A methionine on a helix of the target, flanked by an alanine and an isoleucine, offers a greasy patch in a site otherwise rich in polar and acidic side chains. The target is a bacterial thioredoxin-like fold domain-containing protein, and the design is a 70-residue helical minibinder. All structures and binding outcomes here come from computation, not measurement.

Target sequence: MSHSHPPEVLFLLATGCHHCPMVLESLTQQLKQGDIARLDAINIVNSPEVAQQLGVRSVPWTRIGRFELDGVLSPKEVAQWVERAGLETGVADYFSESLAAQRSDKVIRWLEDSPEDLQALLVLQQNDATPMAARIGIGVVMEQLEGDPRLSHALPTLITLSRSKQANIRADVAHYLGLTHHPDARPVLLQMANDSHPDVREIAEESLVLLNNASG

Starting binder: MEDLIEEIIELLKRLIKYIEKYRRSGGIQLIRYIIRFLRRARSKEELEKFLKELREYFENYLKYYEERER

The binder begins with its second and third helices against the site. Each mutant is made from, and compared with, the best design so far, called the template.

If R40L goes ahead, the template is predicted to remain the better binder. Arg40, on the binder's second helix, hydrogen bonds to the target's Asn168. Leucine cannot make that bond and may suit this polar spot poorly, but the mutant cannot be placed reliably on the target, so the cause is uncertain.

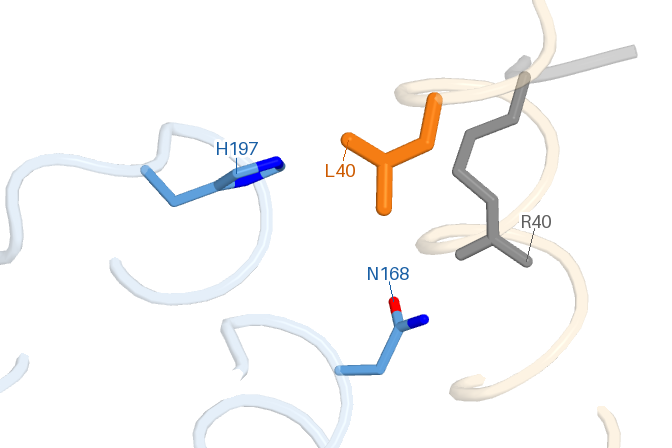
R40L laid onto the template's pose near the target's Asn168 and His197, with the old side chain gray, the new one orange and target residues blue. These views use one predicted model apiece and draw its polar contacts as dashes; the discussion ignores those that don't recur across predictions.

The thing to know about F58I and Y61F, made together in the third helix, is that they strengthen the predicted interaction. Position 58 has no stable target contact before or after, and either ring at 61 only grazes the target's Gln102. The binder's Asn60 gains a hydrogen bond to Gln102, while its Lys13 loses a salt bridge to the target's Glu202, and its Gly27 and Ile28 lose backbone hydrogen bonds to the target's Glu143. Neither edit can be credited alone, and both enter the template.

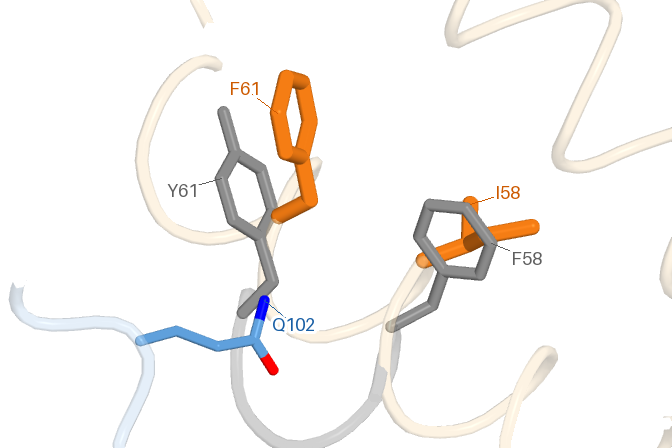
Y61F and F58I, with the target's Gln102.

On the matter of I28L, predicted binding improves. Both residues, near the start of the second helix, only brush the target's Glu143, but the binder's neighbouring Gln29 now rests against the target's Val140. Leucine favors a helix more than isoleucine does, which may help this end settle. The edit is kept.

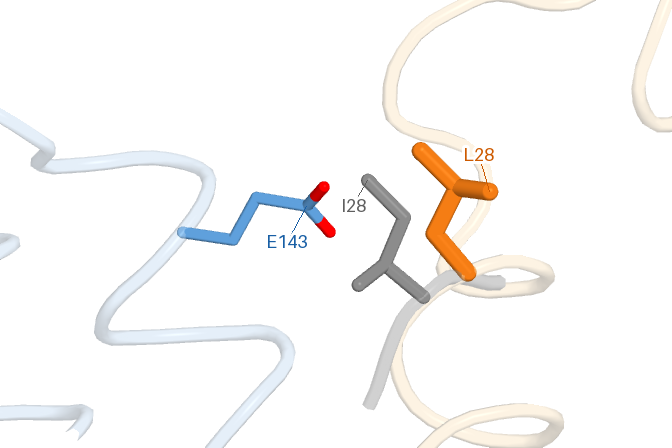
I28L beside the target's Glu143.

With F37I, the template is expected to be the far better binder. Phe37, in the second helix, has no lasting contact with the target, yet the mutant yields no trustworthy complex. The ring may support the binder's own core in a way that the smaller isoleucine cannot.

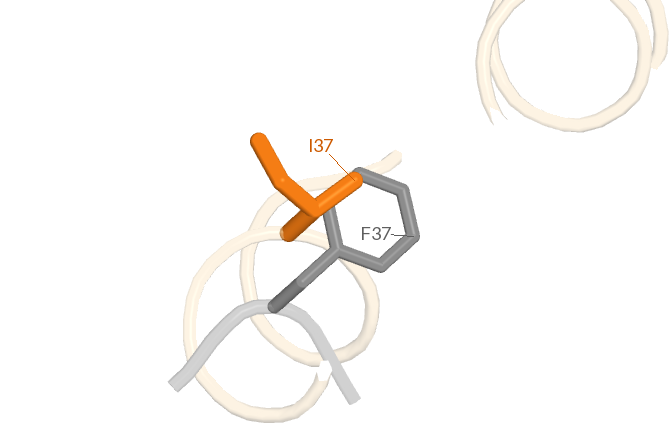
F37I, with no target residue near enough to draw.

The thing to know about K13Q is that it weakens the modelled interaction. Lys13, in the first helix, no longer holds the target steadily in this template, and neither does glutamine. A backbone hydrogen bond between the binder's Tyr57 and the target's Gln102 disappears elsewhere. Removing positive charge near an acidic surface could matter, but the local contacts give no explanation.

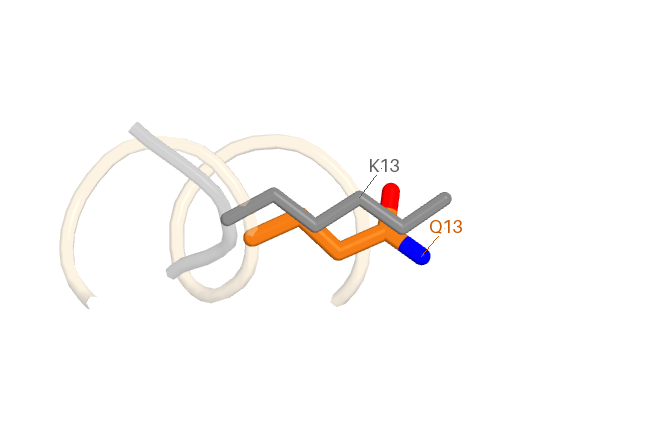
K13Q, with no target residue in drawing range.

As for F50L, predicted binding suffers badly. Phe50, in the third helix, lies against the target's Met132, and with leucine the binder finds no dependable placement. Aromatic rings pair well with methionine's flexible, sulfur-bearing side chain, and leucine probably covers it less fully.

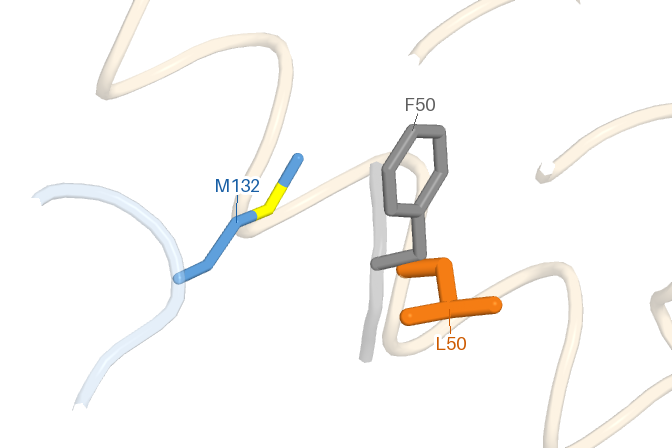
F50L and the target's Met132.

If E56S goes ahead, the template should keep its lead in predicted binding. Glutamate and serine at this third-helix position both make only glancing contact with the target's Gln102, so contacts do not explain the drop. Serine is the poorer helix former, which may be the cost.

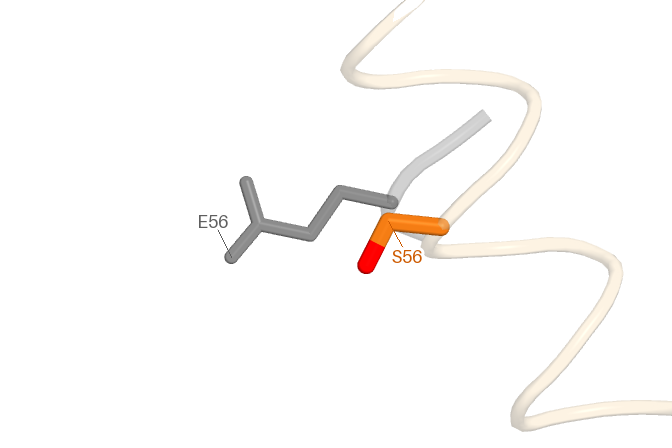
E56S, drawn without any nearby target residue.

What matters about F61L is that it weakens the computed interaction. Leucine skims the target's Gln102 just as phenylalanine does, but the binder's Tyr57 and Asn60 both lose their hydrogen bonds to that glutamine. The ring perhaps helps hold this stretch of the third helix in position, so the template keeps Phe61.

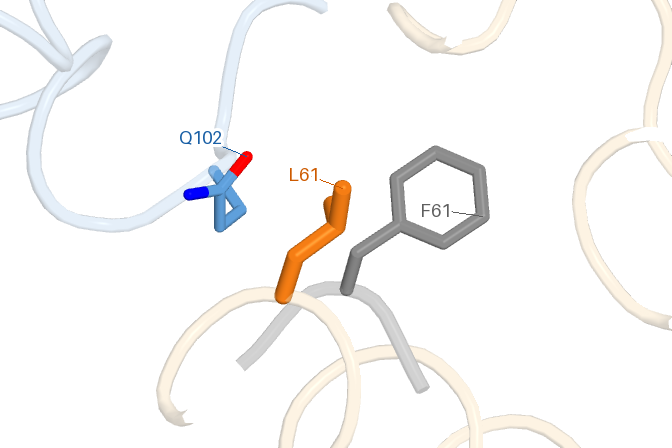
F61L near the target's Gln102.

On the matter of L54K, modelled binding falls sharply. Leu54, in the third helix, lies at the fringe of the target's Met132, and the lysine mutant has no credible docked arrangement. A charge among these nonpolar side chains would be costly to bury, and could disturb the binder's core as well as the interface.

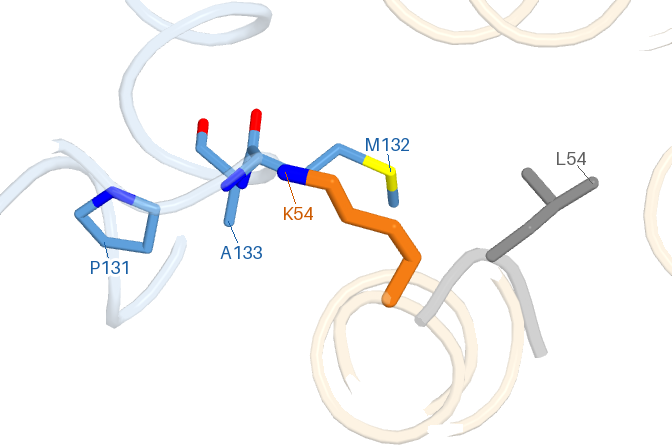
L54K laid onto the template's pose, with the target's Pro131, Met132 and Ala133.

If Q29E goes ahead, the template is predicted to be outperformed. Gln29, in the second helix, nestles against the target's Gly139, Val140 and Glu143 and hydrogen bonds to its His175. Glutamate keeps all of this and adds close packing with His175, although the binder's Tyr57 loses touch with the target's Met132. A carboxylate is a good partner for histidine, which may outweigh the like charge of nearby Glu143. This mutant becomes the template.

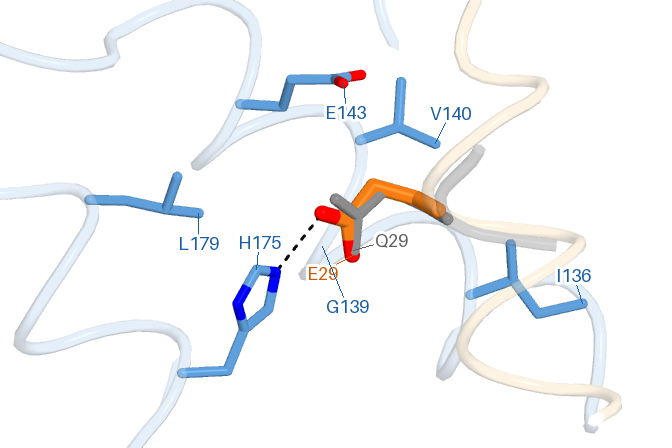
Q29E among the target's Ile136, Gly139, Val140, Glu143, His175 and Leu179.

The thing to know about L30I is that it strengthens the predicted interaction. Either side chain at this second-helix position meets the target's Ile136 only lightly, and the differences appear around the preceding loop. The binder's Arg24 shifts from the target's Glu143 to Glu146, while the binder's Ser25 and Leu28 gain backbone hydrogen bonds to the target's Gln144 and Glu143, respectively. The altered shape may seat that loop better, and the edit is carried forward.

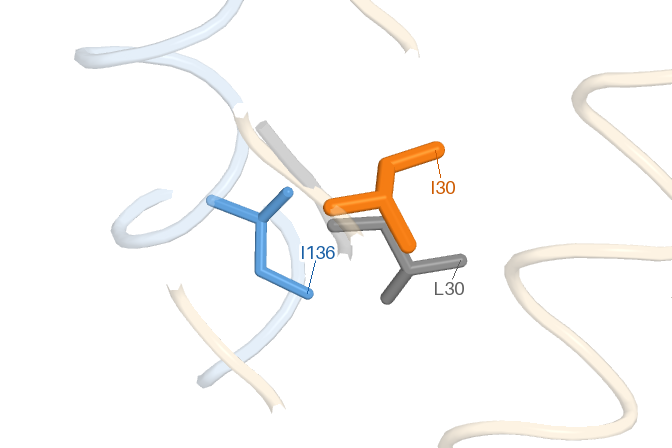
L30I next to the target's Ile136.

When F37I is tried on this newer template, predicted binding suffers greatly. Neither residue at 37 engages the target steadily. The binder's Arg40 and Tyr64 come to lean on the target's Asn168 and Arg103, respectively, but its Arg32 loses a salt bridge to the target's Asp172 and its Asn60 loses the bond to Gln102. These scattered changes fit the idea that Phe37 braces the binder from within.

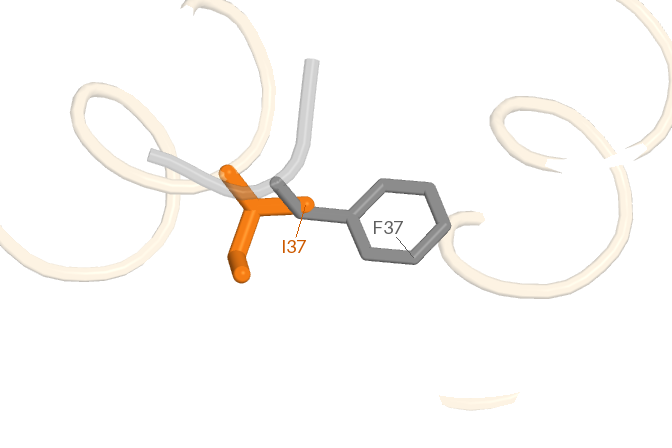
F37I in the newer template, with no target residue close enough to show.

With R40F, the template is expected to stay the better binder. Arg40 has no persistent target contact by now, whereas phenylalanine lies against the target's Ala167, Asn168, Ala171 and His197. The binder's Tyr33 and Arg36 also gain packing, yet its Arg32 loses the salt bridge to the target's Asp172. Added contact need not mean a better design. Since leucine also fares worse here, this polar edge may prefer a charged, water-friendly side chain.

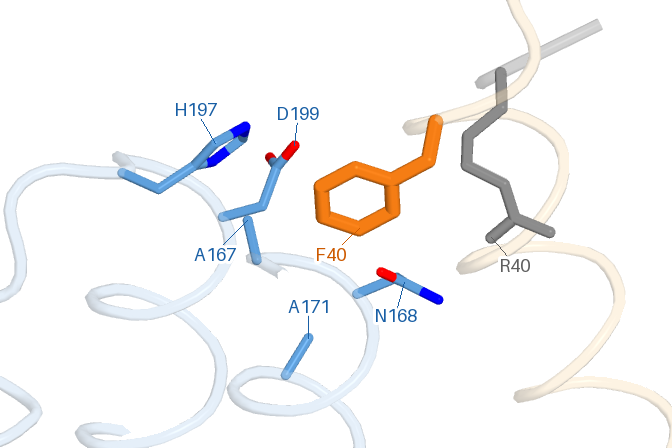
R40F with the target's Ala167, Asn168, Ala171, His197 and Asp199.

The point about E59A is that it leaves the predicted interaction about the same. Neither residue at this third-helix position contacts the target consistently. The binder's Tyr64 gains a hydrogen bond to the target's Asp105 while its Asn60 loses the one to Gln102, possibly an even trade. The template keeps Glu59.

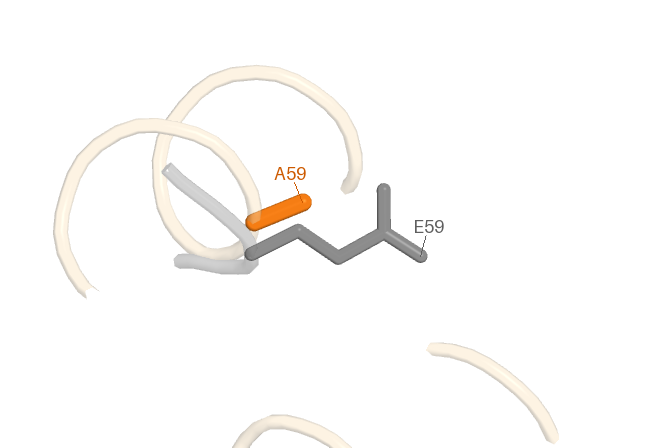
E59A, with no target residue near enough to appear.

On the matter of Y33I, predicted binding suffers severely. Tyr33 reaches from the second helix to cover the target's Met132 and Ile136, and the mutant has no convincing bound position. Isoleucine is hydrophobic too, but probably lacks the reach and flat face needed to span that patch. The edit is dropped.

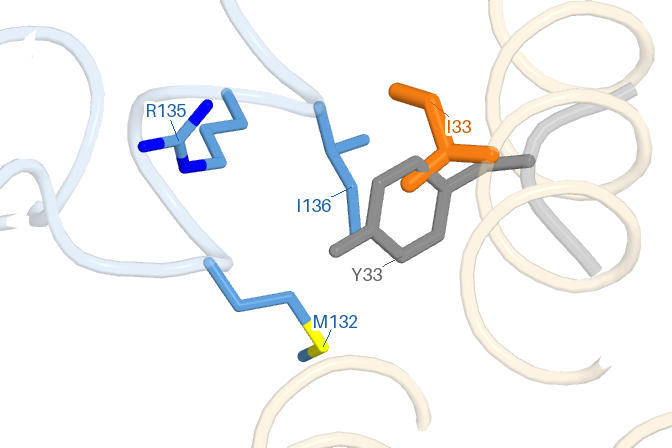
Y33I facing the target's Met132, Arg135 and Ile136.

The best design overall carries I28L, Q29E, L30I, F58I and Y61F. It is predicted to bind far better than the starting design, with a confidently modelled interface.

Final binder: MEDLIEEIIELLKRLIKYIEKYRRSGGLEIIRYIIRFLRRARSKEELEKFLKELREYIENFLKYYEERER

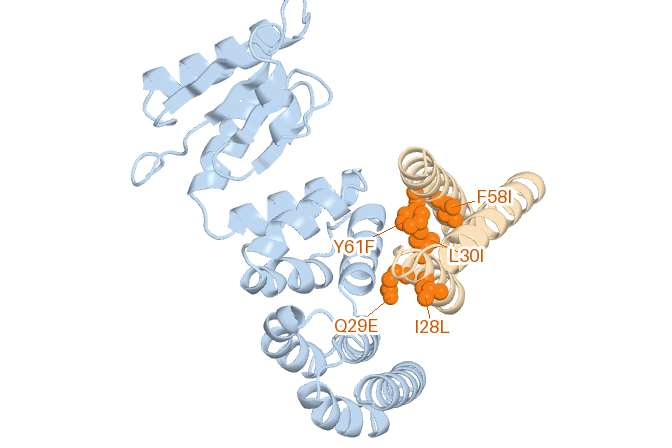
The whole final complex, with the target pale blue, the binder pale orange and side chains that differ from the start as orange spheres.

The predictions favor aromatic cover for the target's Met132, Ala133 and Ile136, supplied by the binder's Tyr33, Phe50 and Tyr57, with nonpolar Leu54 alongside. They favor glutamate at binder position 29 facing the target's His175, flanked by Leu28 and Ile30, with the adjoining backbone bonded to the target's Glu143 and Gln144. The binder's Arg32 and Arg36 pair with the target's Asp172, and its Arg39 with Asp199 and Glu202, while its Tyr57 and Asn60 hydrogen bond to the target's Gln102, though none of these bonding residues is itself edited.

On the binder, the predictions argue against aliphatic replacements for the rings at 33, 37, 50 and 61, lysine at 54, and hydrophobic residues at 40. They also favor keeping Lys13 and Glu56, which, like Phe37, seem to matter while making little or no direct contact.